Student: Which surface of the target does the binder cover?

Tutor: A mostly helical patch on an anti-sigma factor antagonist from Streptosporangiaceae, mixing hydrophobic side chains with an aspartate and several arginines. The structures and binding effects here are all computed; none is measured.

Student: The target sequence is MDPSSCTHPLWMVCRVTGEVDIATAHALREHLLTALDQPGHRILLDLSAVTFMDASGLDVLVFVKRMAVRRGGALRLLAPPAAICRLLTASGLLGHFAMSHELEAPEQTELILPAT

The starting binder, a nanobody, is QVQLVESGGGLVQSGDSLRLSCTASGRTSGIYFMGWYRQAPGKRRELVADISHSGWTDYADSVKGRFTISRDNTKDTVYLQMNSLKPEDTAVYYCNAEVLPSLTEYWGKGTQVTVSS

Numbering runs sequentially along each chain, and changes are always in the binder. The first trial is S to G at position 102, in CDR3, where the backbone hydrogen-bonds to target H96. Is that favourable?

Tutor: Yes, it is predicted to be favourable, and it becomes the running best. Glycine keeps that bond and adds a backbone-to-backbone one with target S91, perhaps because it lets the loop turn more freely.

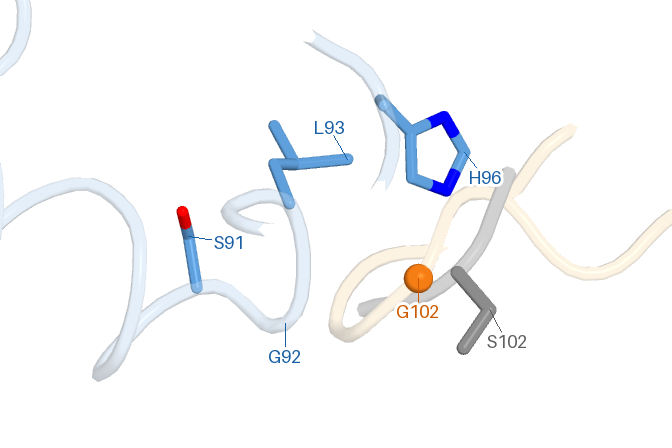
S to G at position 102 near target S91 and H96, with the old side chain gray, the new one orange and target residues blue. Throughout, dashed lines are the polar contacts of just the one model drawn; the text counts only contacts that most of the models share.

Student: Next come Y to F at position 32, in CDR1, and S to N at position 54, in CDR2. Both old residues hydrogen-bond to target D59, and Y32 also rests against it and target V62. What happens to binding?

Tutor: Predicted binding becomes much stronger, so both are carried forward. F32 keeps the packing without the hydrogen bonds, while N54 both bonds to and lies against target D59. Binder H53 and W56 also gain contacts. This trial alone cannot divide the credit.

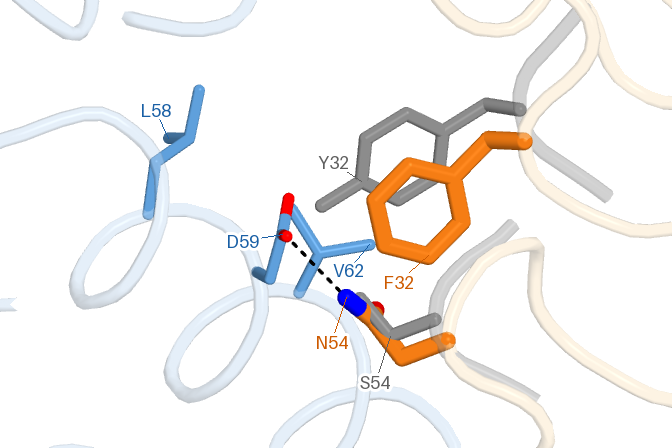
Y to F at position 32 and S to N at position 54, near target D59 and V62.

Student: Would D to R at position 50, N to D at position 54 and L to A at position 100 tighten or loosen the grip? The old residues meet target R66 and R70, D59, and L93, respectively.

Tutor: Loosen it greatly, by prediction, and no reliable pose emerges. Plausibly, the first two bring like charges together and the third removes hydrophobic contact.

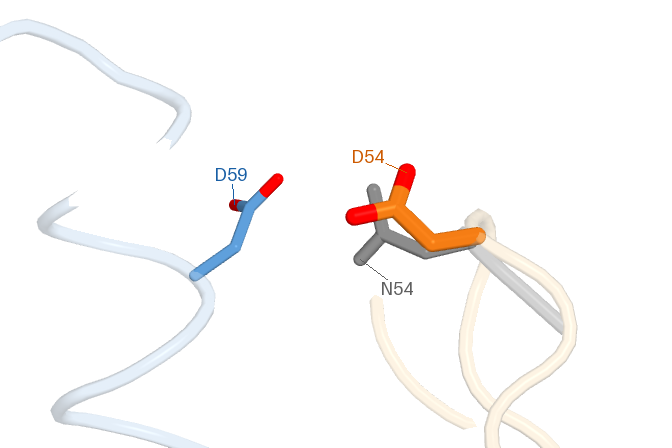
N to D at position 54 near target D59, laid onto the earlier design's pose.

Student: Binder F33 lies against target V62, F63 and R66. Would F to Y at position 33 bind weaker than the running best, or stronger?

Tutor: Weaker, the prediction says. Tyrosine loses target V62, and binder G102 loses both hydrogen bonds. In this setting, the hydroxyl may shift the fit.

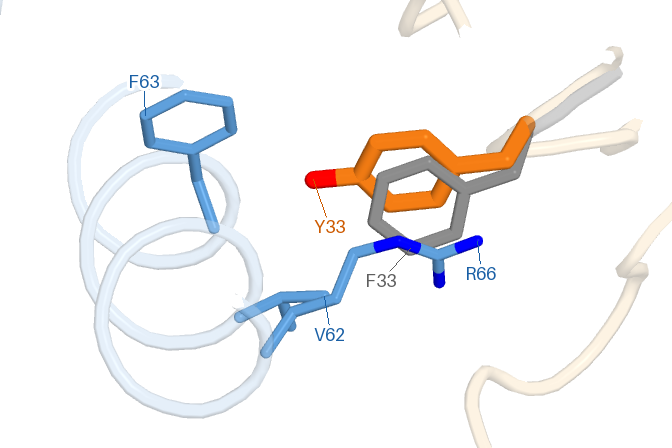
F to Y at position 33, near target V62, F63 and R66.

Student: Is L to F at position 100, which touches target L93, favourable?

Tutor: No, it is predicted to be unfavourable. The ring adds target S91, but binder N54 and W56 lose some packing, so the bulk may unsettle the rest.

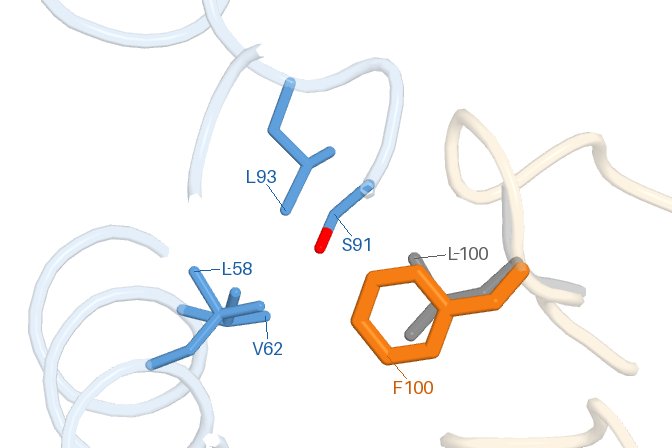
L to F at position 100, near target S91 and L93.

Student: What follows from F to Y at position 33 with P to G at position 101, where proline rests on target S91?

Tutor: Modelled binding becomes much weaker. Y33 again misses target V62, G101 only grazes the surface, and binder L100 leaves target L93. Proline may hold CDR3 in shape.

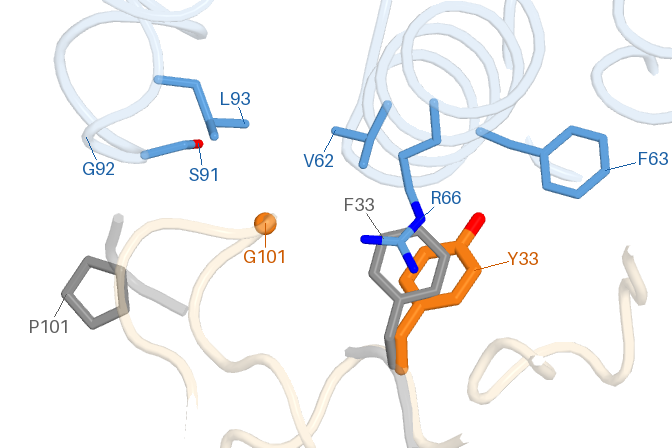
F to Y at position 33 and P to G at position 101, near target V62, R66 and S91.

Student: How does the grip respond to L to F at position 100 plus G to H at position 102, the glycine that bonds to target S91 and H96?

Tutor: It is predicted to loosen. F100 touches target L58 and L93, and H102 trades both bonds for one to target G92. F100 is already unfavourable alone, so histidine's share is unclear.

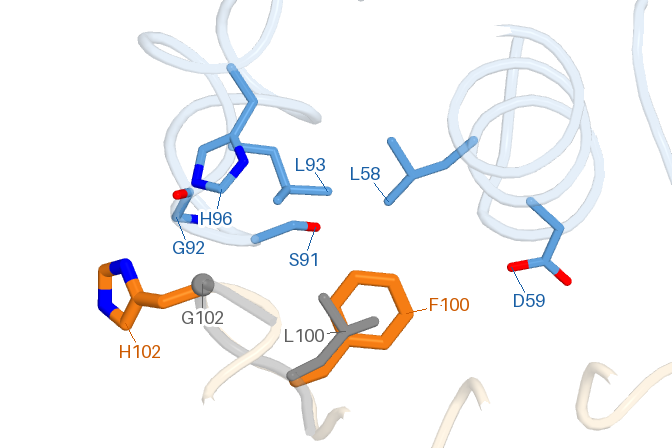
L to F at position 100 and G to H at position 102, near target L58, G92 and L93.

Student: Take T to I at position 57, which brushes target F63, with P to A at position 101 and G to P at position 102, both beside target S91. Weaker or stronger?

Tutor: Weaker, in the model. I57 still only brushes that ring, A101 meets target G92, and P102 has no lasting contact. Proline lacks a backbone NH and restricts the turn, which may contribute.

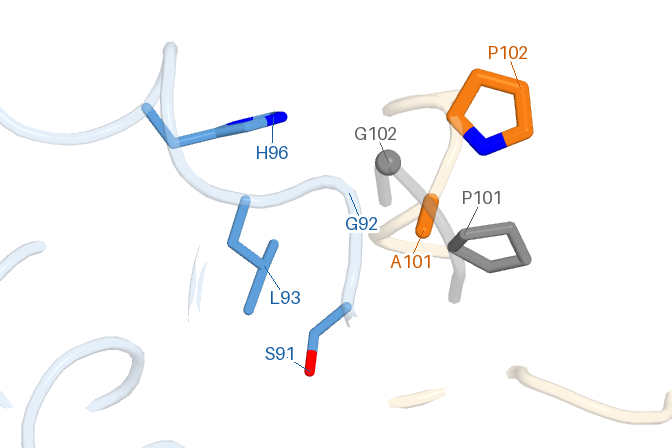
P to A at position 101 and G to P at position 102, near target S91, G92 and H96.

Student: Is G to S at position 30 favourable? That CDR1 glycine has no stable target contact.

Tutor: No, it is predicted to be strongly unfavourable. Serine makes none either, though binder N54 and W56 lose some packing. The contacts hardly explain so large an effect; the loop may need glycine's flexibility.

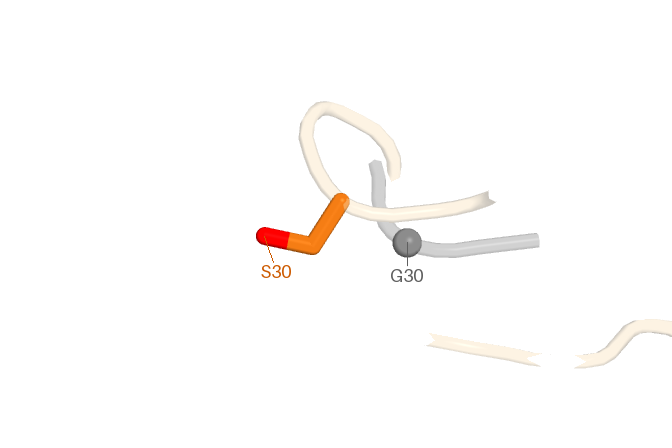
G to S at position 30, with no target residue close enough to draw.

Student: What about E to D at position 98, salt-bridged to target R66, with G to T at position 102, bonded to target S91 and H96?

Tutor: Computed binding becomes weaker. D98 keeps the bridge, but T102 loses both bonds and binder L103 leaves target L93. Although binder P101 now bonds to target H96, the rearranged loop may fit less well.

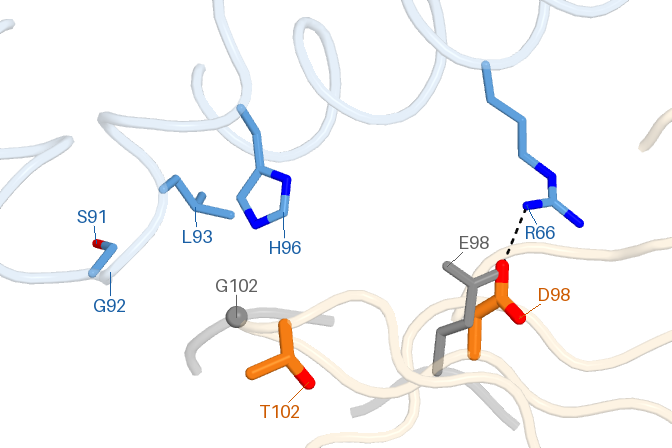
E to D at position 98 and G to T at position 102, near target R66, S91 and H96.

Student: Would F to L at position 33, on target V62, F63 and R66, and D to N at position 58, on target M67 and R70, tighten the grip?

Tutor: They are expected to loosen it greatly. L33 retains only target R66, and the uncharged N58 keeps M67 but loses the salt bridge to R70. Either loss could matter.

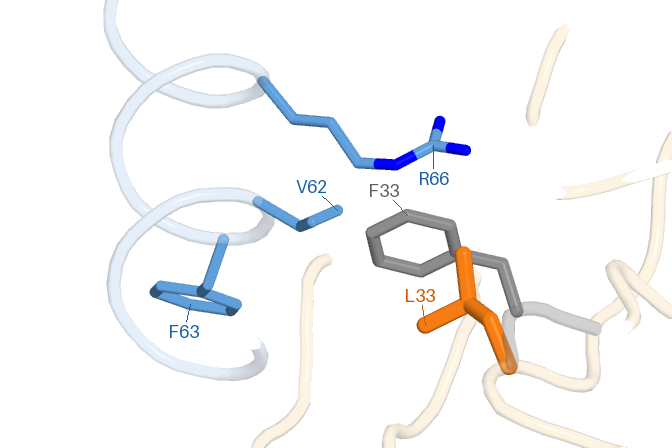
F to L at position 33, near target V62, F63 and R66.

Student: Now F to R at position 33, P to N at position 101 and L to V at position 103, whose contacts include target R66, S91 and L93, respectively. Weaker or stronger?

Tutor: Much weaker, by prediction, and the pose shifts. R33 sits near target R66, probably repelling it, while N101 and V103 make little or no contact.

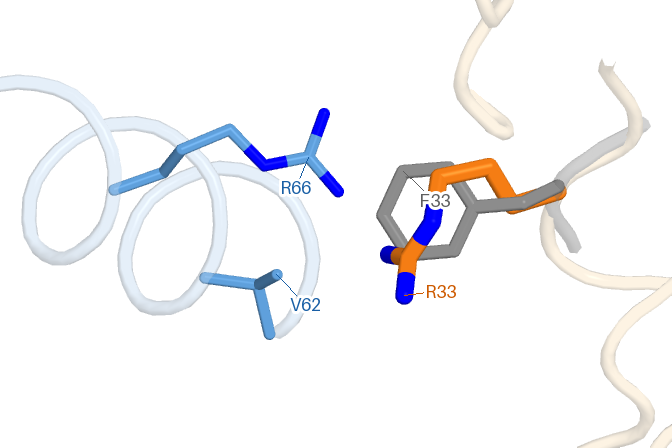
F to R at position 33 near target V62 and R66, with the old binder laid onto the new pose.

Student: Is F to Y at position 32, on target D59 and V62, favourable alongside G to Y at position 102, bonded to target S91 and H96?

Tutor: The pair is predicted to be about neutral, so neither is kept. Y32 regains a bond to target D59, and Y102 keeps the one to H96 but loses S91. Glycine is apparently not the only residue tolerated there.

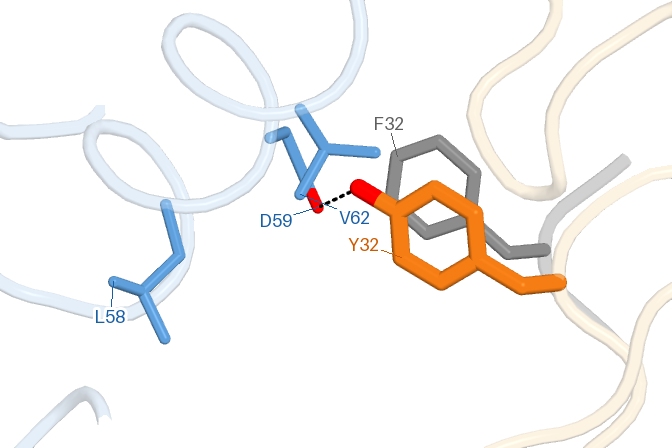
F to Y at position 32, near target D59 and V62.

Student: What does D to E at position 50 do? The aspartate bridges target R66 and R70.

Tutor: Predicted binding becomes weaker, although both bridges survive and glutamate adds packing against target R66. The contacts leave this unexplained; the shorter chain may simply fit better.

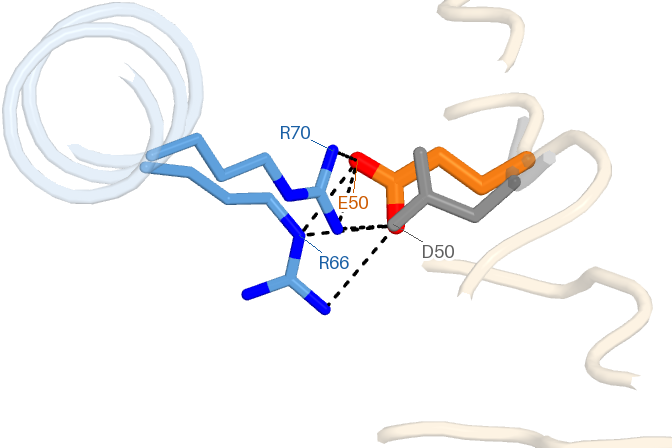
D to E at position 50, near target R66 and R70.

Student: Binder W56 covers target H26, R29, D59, V60 and F63. Would W to E at position 56 tighten or loosen the grip?

Tutor: Loosen it greatly, in the model. Glutamate gains a salt bridge to target R29 and still touches F63, but loses the others. One charge pair apparently cannot replace the broad ring.

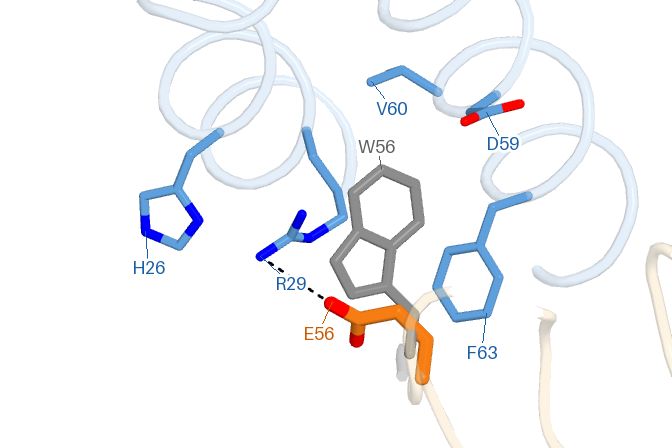
W to E at position 56, near target H26, R29, D59, V60 and F63.

Student: Would F to Y at position 32 alone, against target D59 and V62, bind weaker or stronger?

Tutor: Neither; the prediction is roughly equal, and F32 stays. Tyrosine bonds to target D59, while binder N54 loses its packing there. This suggests the earlier paired gain comes mainly from N54.

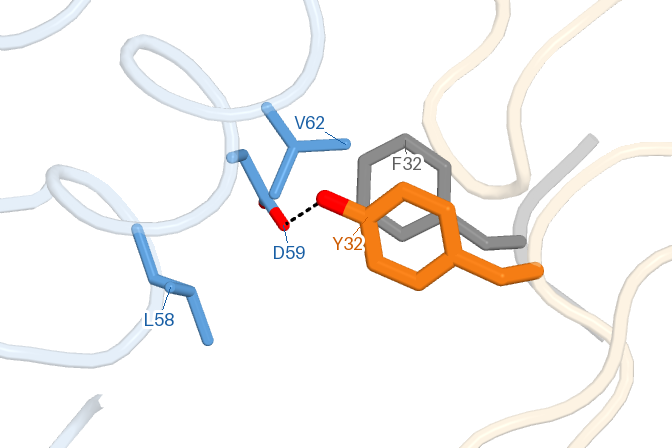
F to Y at position 32, near target L58, D59 and V62.

Student: Is L to A at position 100, on target L93, favourable with G to S at position 102, bonded to target S91 and H96?

Tutor: No, it is predicted to be strongly unfavourable. Alanine seems too short to reach target L93, and serine gives up the bond to S91.

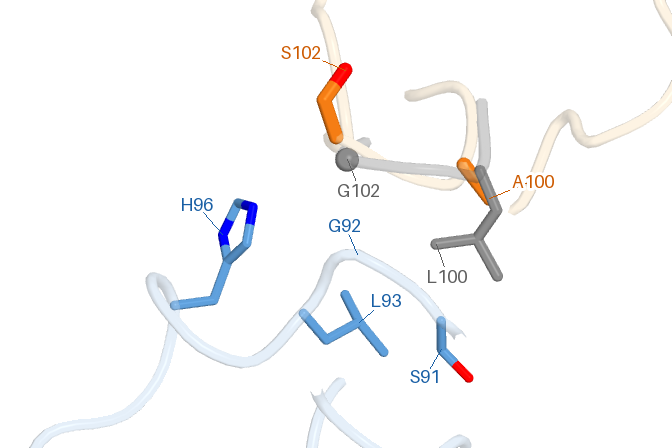
L to A at position 100 and G to S at position 102, near target S91, L93 and H96.

Student: What follows from F to Y at position 33, S to T at position 52 and E to D at position 105? Only F33 has lasting contacts, with target V62, F63 and R66.

Tutor: Predicted binding becomes stronger, and all three join the running best. Y33 keeps only target R66, T52 now touches target F63, and D105 remains out of contact. Since Y33 alone is unfavourable, threonine's methyl may compensate, but no variant isolates it.

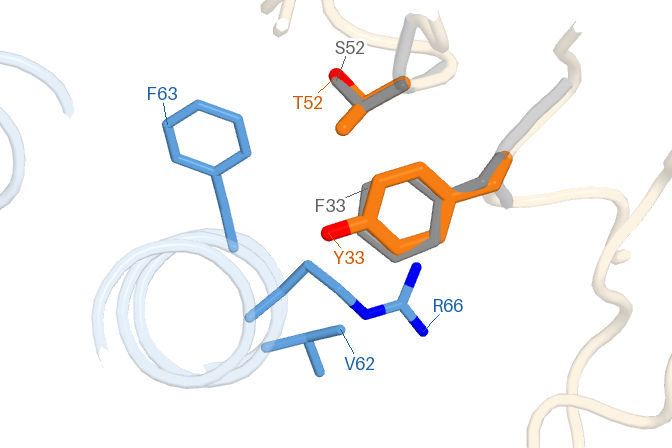
F to Y at position 33 and S to T at position 52, near target V62, F63 and R66.

Student: How does the grip respond to D to T at position 50, D to E at position 58 and E to W at position 98? These acids pair with target R66 and R70.

Tutor: It is predicted to loosen greatly, with no dependable pose. Two negative charges disappear and a bulky ring arrives, which probably disrupts the pairing.

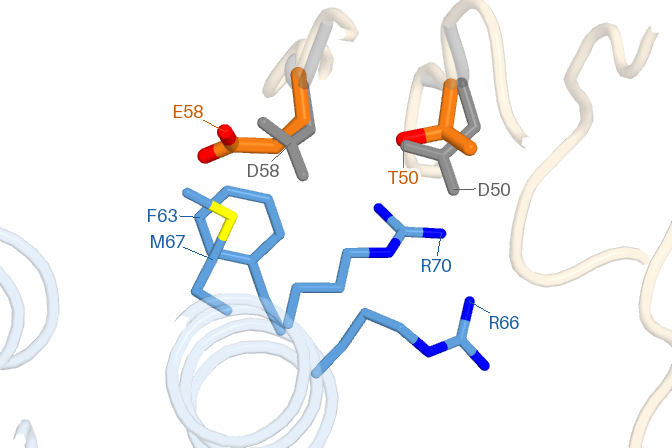
D to T at position 50 and D to E at position 58 near target R66, M67 and R70, laid onto the earlier design's pose.

Student: Which design is best overall?

Tutor: The one with F32, Y33, T52, N54, G102 and D105, predicted to bind far better than the start, with a confidently modelled interface. Its sequence is QVQLVESGGGLVQSGDSLRLSCTASGRTSGIFYMGWYRQAPGKRRELVADITHNGWTDYADSVKGRFTISRDNTKDTVYLQMNSLKPEDTAVYYCNAEVLPGLTDYWGKGTQVTVSS

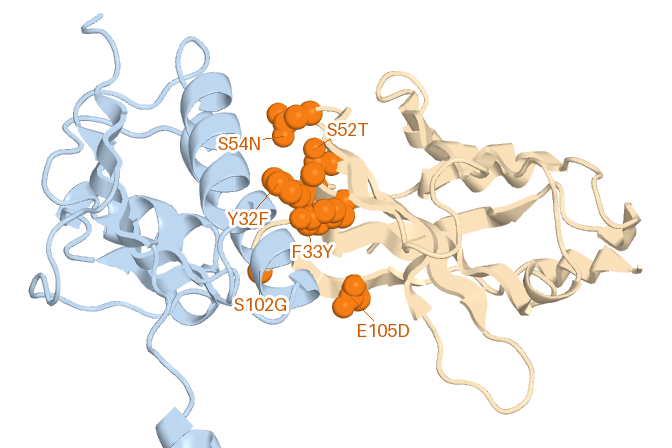
The final complex, with the target pale blue, the binder pale orange and side chains that differ from the start as orange spheres.

Student: What does this target want from a binder?

Tutor: The predictions favor acids at binder positions 50, 58 and 98 facing target R66 and R70, with aspartate preferred at 50. They favor tryptophan at 56 over target V60 and F63, a neutral hydrogen-bonding asparagine at 54 for target D59, and aromatic rings at 32 and 33, though Y33 does well only alongside T52 and D105. In CDR3, they favor leucines at 100 and 103 against target L93, with P101 and G102 beside target S91 and H96. They argue against like charges facing each other, shrinking the hydrophobic contacts, enlarging L100 to phenylalanine, and replacing G30 with serine, even though that glycine makes no lasting contact.